Design review of a nanobody against a bacterial TetR family transcriptional regulator

The target was a bacterial TetR family transcriptional regulator, or possibly one domain of it: MATTENTDLQDTAPQGRIRRENRERILKAAELVFAEAGRAGATMADIAERAGLPKANLHYYFGTKEDLYRAVLDNILRLWLAPIDSLRPDADPAAALTAYVAAKMEASRSRPAASKVFANEILHGAAQVQEFLAKDLRRLVDAKAAVIDGWIAAGRMAPLDARQFLFMIWAVTQHYADFNVQVAALLGRKKLTRSDFDRITREVVRMVLRAAGLPEPPPHP

The starting binder was a nanobody (VHH): EVQLVESGGRLVRTGGSLRLSCAASGRLSGFFVVGWFRQAPGKEREVVAAIIVNIELGWHADFVKGRFTISRDNAKNTVYLQMNSLKPEDTAVYYCAANKRASMSVSSFAYWGQGTQVTVSS

The two are predicted to dock like this:
Amino acid sequence: MATTENTDLQDTAPQGRIRRENRERILKAAELVFAEAGRAGATMADIAERAGLPKANLHYYFGTKEDLYRAVLDNILRLWLAPIDSLRPDADPAAALTAYVAAKMEASRSRPAASKVFANEILHGAAQVQEFLAKDLRRLVDAKAAVIDGWIAAGRMAPLDARQFLFMIWAVTQHYADFNVQVAALLGRKKLTRSDFDRITREVVRMVLRAAGLPEPPPHP
Amino acid sequence: EVQLVESGGRLVRTGGSLRLSCAASGRLSGFFVVGWFRQAPGKEREVVAAIIVNIELGWHADFVKGRFTISRDNAKNTVYLQMNSLKPEDTAVYYCAANKRASMSVSSFAYWGQGTQVTVSS
Repeated sequence: MATTENTDLQDTAPQGRIRRENRERILKAAELVFAEAGRAGATMADIAERAGLPKANLHYYFGTKEDLYRAVLDNILRLWLAPIDSLRPDADPAAALTAYVAAKMEASRSRPAASKVFANEILHGAAQVQEFLAKDLRRLVDAKAAVIDGWIAAGRMAPLDARQFLFMIWAVTQHYADFNVQVAALLGRKKLTRSDFDRITREVVRMVLRAAGLPEPPPHP
Repeated sequence: EVQLVESGGRLVRTGGSLRLSCAASGRLSGFFVVGWFRQAPGKEREVVAAIIVNIELGWHADFVKGRFTISRDNAKNTVYLQMNSLKPEDTAVYYCAANKRASMSVSSFAYWGQGTQVTVSS
């Protein structure tokens, strides 16, 4: 007989686990295809091929390409906010900003497709993320700007516009995902390596700390 | 379950040097940041230094800058704190801590060692 246990156990039952795994596989494949072809250029057939599943299975999990696109964006947005948690009132500003920038650069290295899907949505007017921007992201930005303002007021950081500073950090770090082809080409690379990202991350951290009037880490030998 | 074990704390003279070690029972690359914290009697625990593990990017608190250096050895799954020009004010229990998230505040660290005593005599 169906109970609240069915709801609680749905994702741990064999069928629930397989359904969750297939859903995650589809979302992963869709993220890559949307990043490559854009929302308009992506097809359910291409996503099914990338996921290694029949096209009919995609329609079982997601009714339309637009439903799948919204689900991909929701997944990206849930994961995108985690790095900003390093900005806390009780943290040392240089330590917090170092950790934050490093985490943003790691996201750019490991999840460039996610960054591209989000950036492309914004560039096309942000219709699918308008409520998130106006409510959830704005609320988060306001809270983190207040942390930075508190550091400035306490004399722990040079005066600056906290919101513009956050926007600058996003622009600089996400560039290495959204424009990674351009960066690689200009550095004479086919693709940016882990070693390239490590070097770039140290430099971006240095530049961010300098802009904030904070102590820089020592040069890496 | 990963454990952190500090070693190397002892009594040293003012101006002396000491190296603390923090050995992890698992891979360091499973953490985003590893840090050294200290707690002197009657004081709150404070961050001394931290390292972003995968890119070996270190940060040091102002009160130890130029004197202490954090480093890592991934092959040994160990993080070090080299302490030079020690002062009586450095007397404290030193803790190694780790975090899988990108935060360096004390309240964010989820994995803690047992601590090692450092005493700096006049």

Residues are numbered sequentially along each chain, not by an antibody scheme. Nothing was measured in the laboratory; every structure and outcome here was a computed prediction.

The site was a largely helical surface, rich in alanine and bordered by charged residues. In the starting model, the binder's Phe32 in CDR1 lay against target Ala102 and Ala103. From CDR2, Ile52 covered target Ala99 and Ala102, Ile55 met target Asp198, Thr201 and Arg202, Leu57 touched target Thr98, Val205 and Pro217, and Trp59 rested on target Asp92, Ala94 and Ala95. CDR3 reached from target Ala95 and Ala99 to Ser86 and Arg88. This design was the initial lead, and each trial was built on and compared with the current lead.

Trial 1 changed Met104 to Ile and Ser105 to Asp in CDR3, and the pair was predicted to impair binding. Ile104 kept the methionine's contact with target Ala95 but lost Ala99. Where serine had only grazed a target loop, Asp105 formed a salt bridge with its Arg88 but also came close to its Asp90. Charge repulsion, reduced packing or both may have outweighed the new bridge.

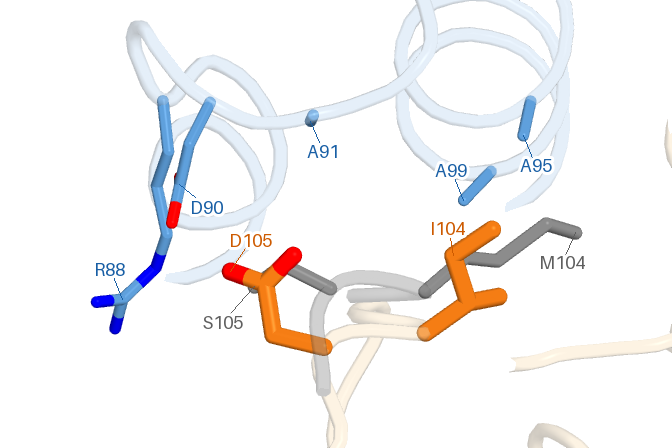
Met104 to Ile and Ser105 to Asp near target Arg88, Asp90, Ala95 and Ala99, with old side chains gray, new ones orange and target residues blue. Dashes in these pictures mark polar contacts in a single prediction; some don't hold up in repeat predictions, and the text doesn't count them.

Trial 2 combined Ile52 to Leu in CDR2 with Ser103 to Gln in CDR3, and was inferior by the score. Ile52 had lain on target Ala99 and Ala102, and Ser103 against target Ser86. The variant could not be placed reliably, so its contacts were unknown and neither change could be singled out.

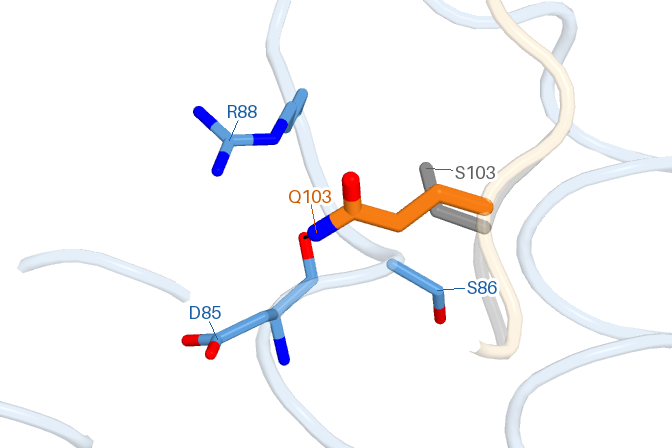
Ser103 to Gln beside target Asp85, Ser86 and Arg88.

In trial 3, Asn54 to Ser in CDR2 was predicted to be deleterious. The asparagine had made only glancing contact with target Arg194 and Asp198, and the variant's position on the target was uncertain. The contacts did not explain the loss.

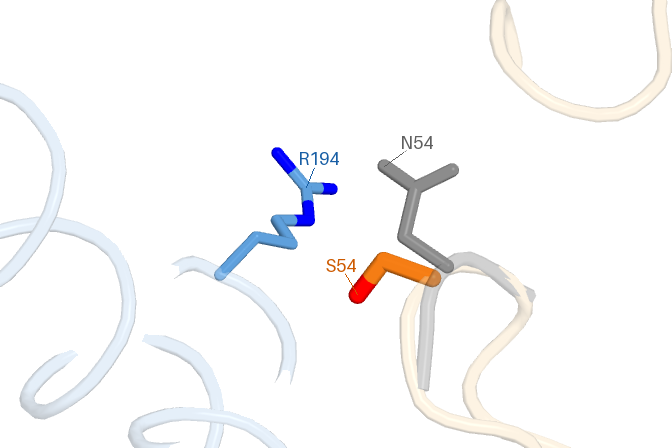
Asn54 to Ser beside target Arg194.

Trial 4 changed Glu56 to Asp in CDR2 and Ser107 to Glu in CDR3, with an inferior result by the score. Glu56 had skimmed target Arg202 and His220, while Ser107 had hydrogen bonded to target Arg88. A glutamate could in principle pair with that arginine, but no dependable model of the complex emerged to show whether it did.

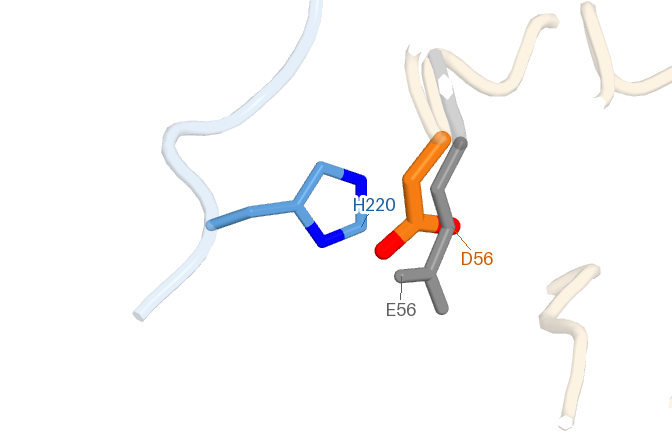
Glu56 to Asp beside target His220.

Trial 5, Ser105 to Thr with Ser107 to Gln in CDR3, was predicted to be neutral. Threonine, one methyl group larger than the loosely placed serine, settled against target Ala91. Gln107 gave up the hydrogen bond to target Arg88 and only brushed Asp90, and binder Met104 lost target Ala99. The gain and losses may have cancelled, and the starting design remained the current lead.

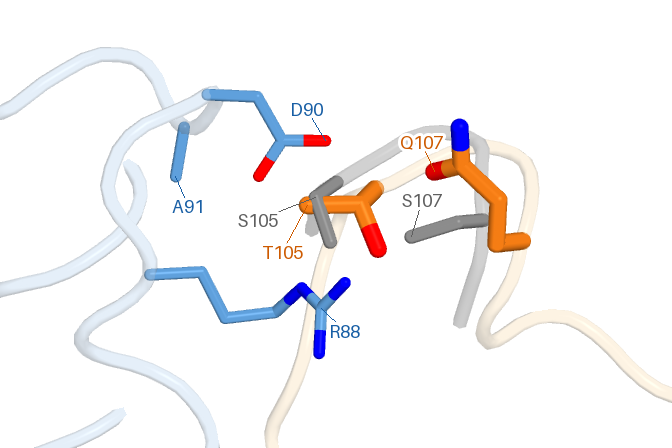
Ser105 to Thr and Ser107 to Gln near target Arg88, Asp90 and Ala91.

Trial 6 paired Ile52 to Tyr in CDR2 with Ser108 to Gln in CDR3, and was predicted to impair binding severely. No reliable binding arrangement was found. Ser108 had made no consistent target contact, whereas Ile52 had sat directly on target Ala99 and Ala102. Crowding of the helix by an aromatic ring was therefore a plausible cause, though the changes were not tested separately.

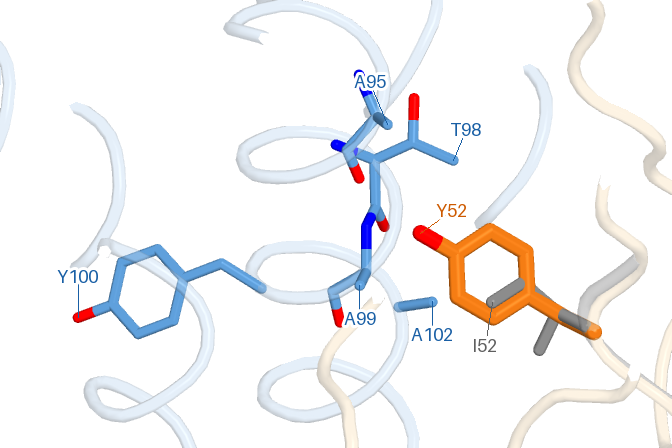
Ile52 to Tyr, laid onto the earlier design's pose, near target Thr98, Ala99 and Ala102.

In trial 7, Trp59 to Ser in CDR2 was about level with the current lead by the score. The tryptophan's hydrogen bond to target Asp92 disappeared, as did its packing on Asp92, Ala94 and Ala95. Serine touched target Thr98 instead, and binder Phe32 gained target Ala99. These contacts may have compensated, but they did not fully explain why losing so large a side chain was tolerated. The change was not kept.

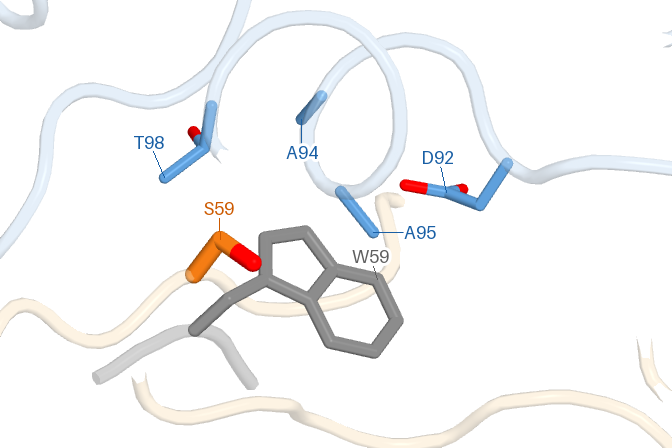
Trp59 to Ser near target Asp92, Ala94, Ala95 and Thr98.

Trial 8 changed Ile55 to Ala in CDR2 and was predicted to be beneficial. Alanine lost the contact with target Asp198 but kept Thr201 and the backbone hydrogen bond to Arg202. Binder Phe32 gained target Ala99 and binder Leu57 gained target Arg202, while binder Ala102 lost target Ala99. A smaller side chain may have let CDR2 sit more comfortably against the helix. The Ala55 design became the current lead.

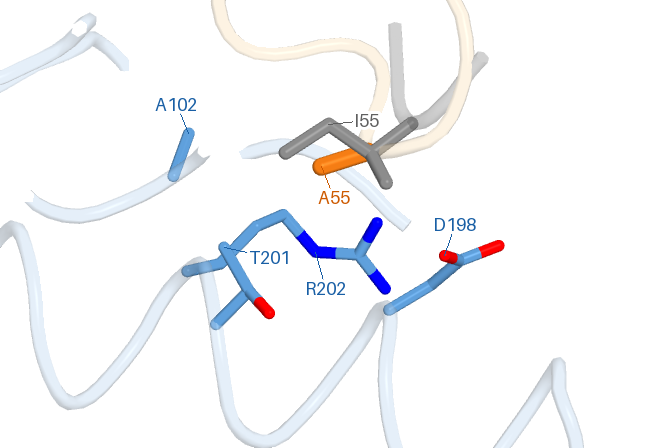
Ile55 to Ala near target Asp198, Thr201 and Arg202.

Trial 9, Ala55 to Met, was inferior by the score. Methionine preserved the contacts with target Thr201 and Arg202 and also reached target Ala102. Meanwhile, the contact with target Ala99 passed from binder Phe32 back to binder Ala102, as it had been with isoleucine. Both larger residues fared worse than alanine, suggesting that small size mattered more here than added hydrophobic surface.

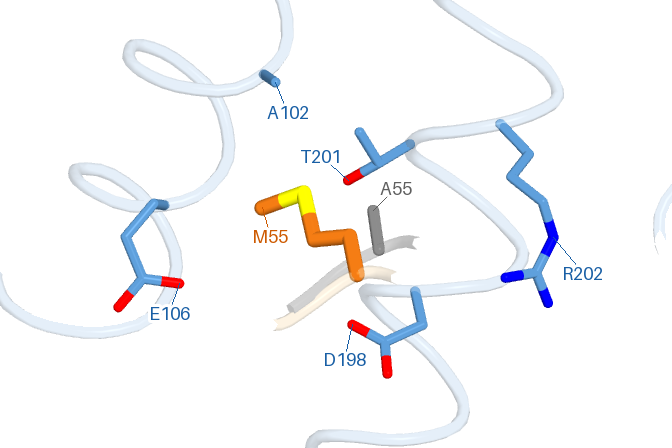
Ala55 to Met near target Ala102, Thr201 and Arg202.

Trial 10 changed Asn54 to Ser and Leu57 to Ile in CDR2, and together they were predicted to improve binding greatly. Ser54 hydrogen bonded to target Asp198, which the asparagine had hardly reached. Ile57, branched closer to the backbone than leucine, exchanged target Thr98 for Thr201 while keeping Arg202, Val205 and Pro217. Binder Ala55 gained target Asp198, binder Ala102 replaced Ile52 on target Ala99, and a salt bridge between binder Arg101 and target Asp85 was lost. Ser54 alone had been deleterious in trial 3, so the gain could have come from Ile57, or from serine behaving differently beside Ala55 and Ile57. Both changes were carried forward.

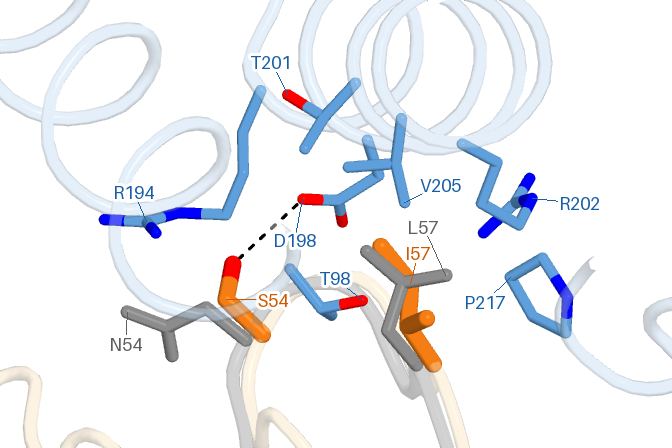
Asn54 to Ser and Leu57 to Ile near target Thr98, Asp198, Thr201, Arg202, Val205 and Pro217.

In trial 11, Trp59 to Phe was predicted to be strongly deleterious. Phenylalanine, lacking the indole nitrogen, lost the hydrogen bond to target Asp92. It also left Ala94, lying on Ala95 and Thr98 instead. Binder Ile57 slipped from target Thr201 to Thr98, and binder Ala55 and Ala102 lost target Asp198 and Ala99, respectively. Since serine had been tolerated in the starting design, the revised CDR2 may have become more dependent on tryptophan.

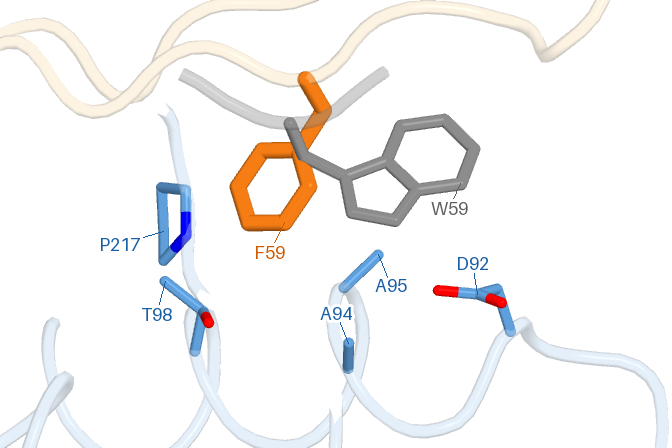
Trp59 to Phe near target Asp92, Ala94, Ala95 and Thr98.

Trial 12 changed Ser105 to Met in CDR3 and was superior by the score. Serine had scarcely reached target Arg88, whereas methionine lay along Arg88, Asp90 and Ala91. Binder Met104 also gained target Thr98. A long, flexible, uncharged side chain probably suited this loop because it could cover residues of either charge without repulsion. Met105 joined the current lead.

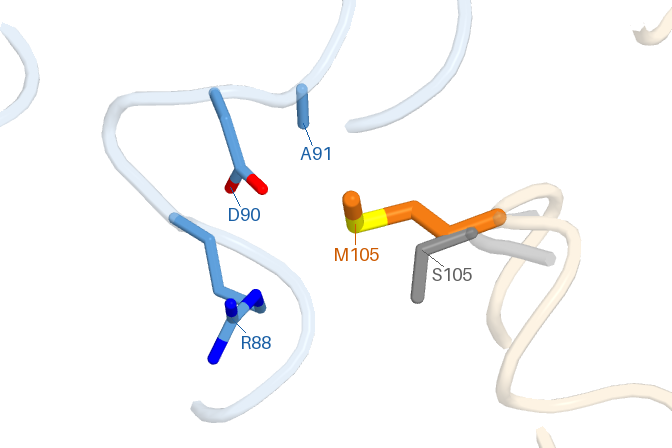
Ser105 to Met beside target Arg88, Asp90 and Ala91.

Trial 13, Ser103 to Met in CDR3, was predicted to impair binding. The serine had only lightly touched target Ser86 and Ala99, and methionine made contact with Asp85 and Arg88. However, binder Ile52 and Met104 both lost target Thr98, suggesting that extra bulk at the edge disturbed packing at the center.

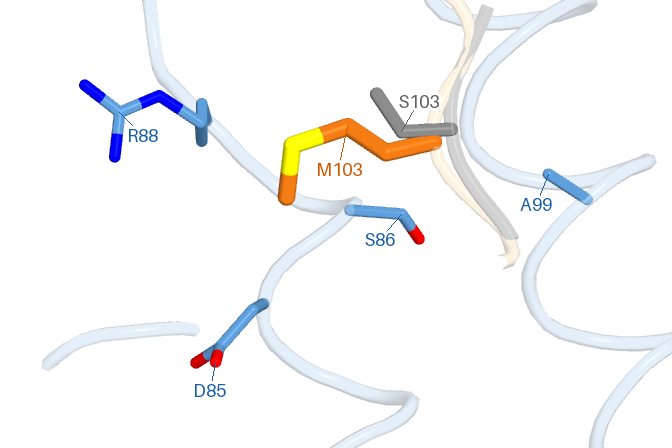
Ser103 to Met near target Asp85, Ser86, Arg88 and Ala99.

In trial 14, Ile52 to Glu in CDR2 was far inferior by the score. Isoleucine had rested on target Thr98 and Ala102, and the variant could not be positioned with confidence. A likely reason was the cost of burying a carboxylate against a mostly nonpolar patch.

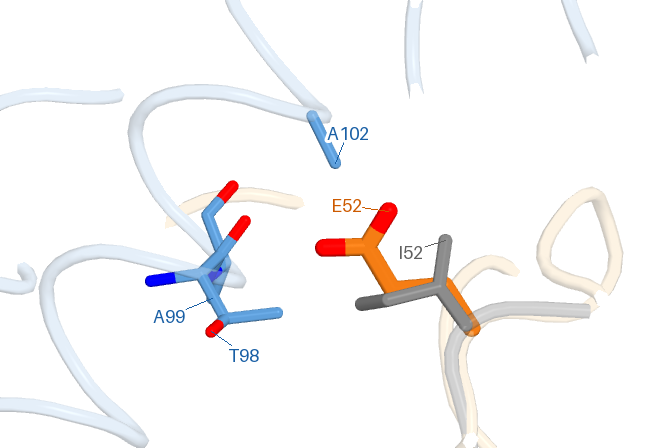
Ile52 to Glu, laid onto the earlier design's pose, near target Thr98, Ala99 and Ala102.

Trial 15 combined Ser54 to Thr in CDR2 with Met105 to Pro in CDR3, and was predicted to be highly deleterious. In the current lead, Ser54 hydrogen bonded to both target Arg194 and Asp198, but threonine merely grazed them. Proline kept target Arg88 and lost Asp90 and Ala91. Other contacts shifted too: binder Ile52 and Met104 gave up target Thr98 to Ile57, binder Phe32 and Ile52 gained target Ala99, and binder Ala55 lost target Asp198. Threonine's extra methyl group, proline's short rigid ring or both could have been responsible.

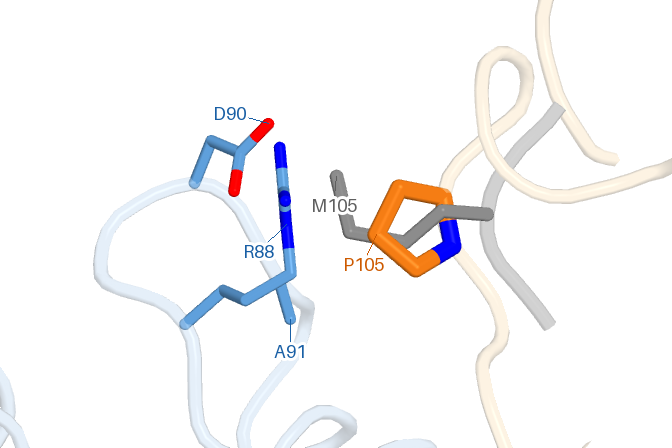
Met105 to Pro beside target Arg88, Asp90 and Ala91.

Trial 16 changed Trp59 to Leu and was predicted to impair binding sharply. Like phenylalanine, leucine lay on target Ala95 and Thr98, losing Ala94 and the hydrogen bond to Asp92. Binder Ser54 lost its hydrogen bonds to target Arg194 and Asp198, and binder Ile57 lost target Thr201. This again suggested that tryptophan helped hold the revised CDR2 in place.

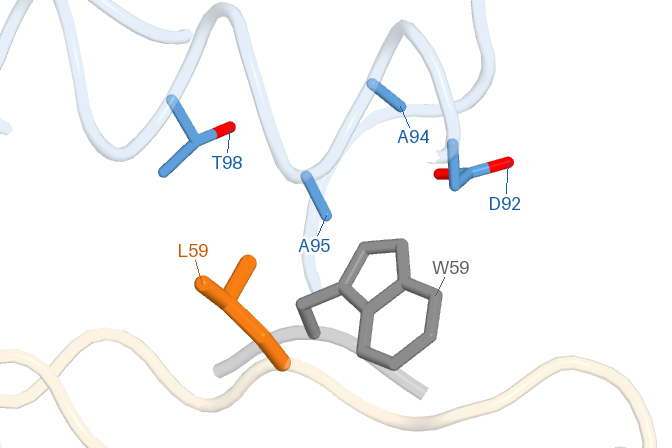
Trp59 to Leu near target Asp92, Ala94, Ala95 and Thr98.

The best design was the one from trial 12, carrying Asn54 to Ser, Ile55 to Ala, Leu57 to Ile and Ser105 to Met. It was far superior to the start by the score, and its interface was predicted with confidence.

Its sequence was: EVQLVESGGRLVRTGGSLRLSCAASGRLSGFFVVGWFRQAPGKEREVVAAIIVSAEIGWHADFVKGRFTISRDNAKNTVYLQMNSLKPEDTAVYYCAANKRASMMVSSFAYWGQGTQVTVSS

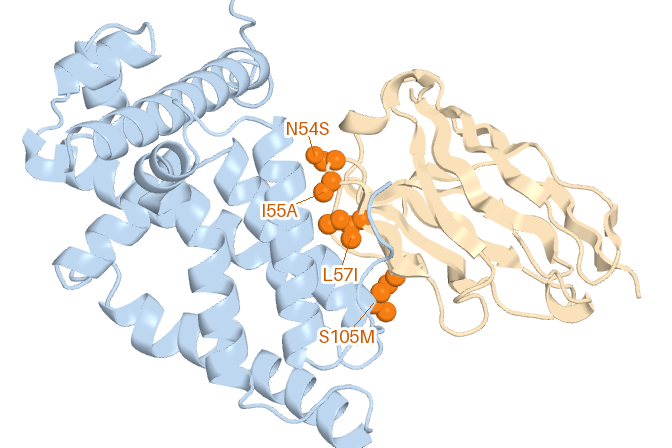
The whole final complex, with the target pale blue, the binder pale orange and the side chains that differ from the start as orange spheres.

Against this target, the predictions favored an interface carried mainly by the binder's CDR2. They favored a compact hydrophobic residue, isoleucine, at 52 over target Thr98 and Ala102, and a small residue at 55 against target Thr201. In that setting, they favored Ser54 and Ile57 as a pair, the first hydrogen bonding to target Arg194 and Asp198 and the second nestled among target Thr201, Arg202, Val205 and Pro217. With that loop in place, they strongly preferred tryptophan at 59, which both covered target Ala94 and Ala95 and donated a hydrogen bond to Asp92. In CDR3, they favored a long uncharged side chain at 105 along target Arg88, Asp90 and Ala91. Binder Phe32, Ala102 and Met104 added packing on the alanine-rich helix, while binder Glu56 and framework His60 met target His220 and Pro218, respectively, though none of these was tested alone.

The predictions disfavored a negative charge at binder position 52, bulk at 55 or 103, and phenylalanine or leucine at 59. Leucine or tyrosine at 52, threonine at 54, and aspartate or proline at 105 were suspect, but each was tried only alongside another change. Added contacts at one position did not ensure a better prediction, and the designs that fared best combined close packing on the helices with hydrogen bonds to the charged residues around them.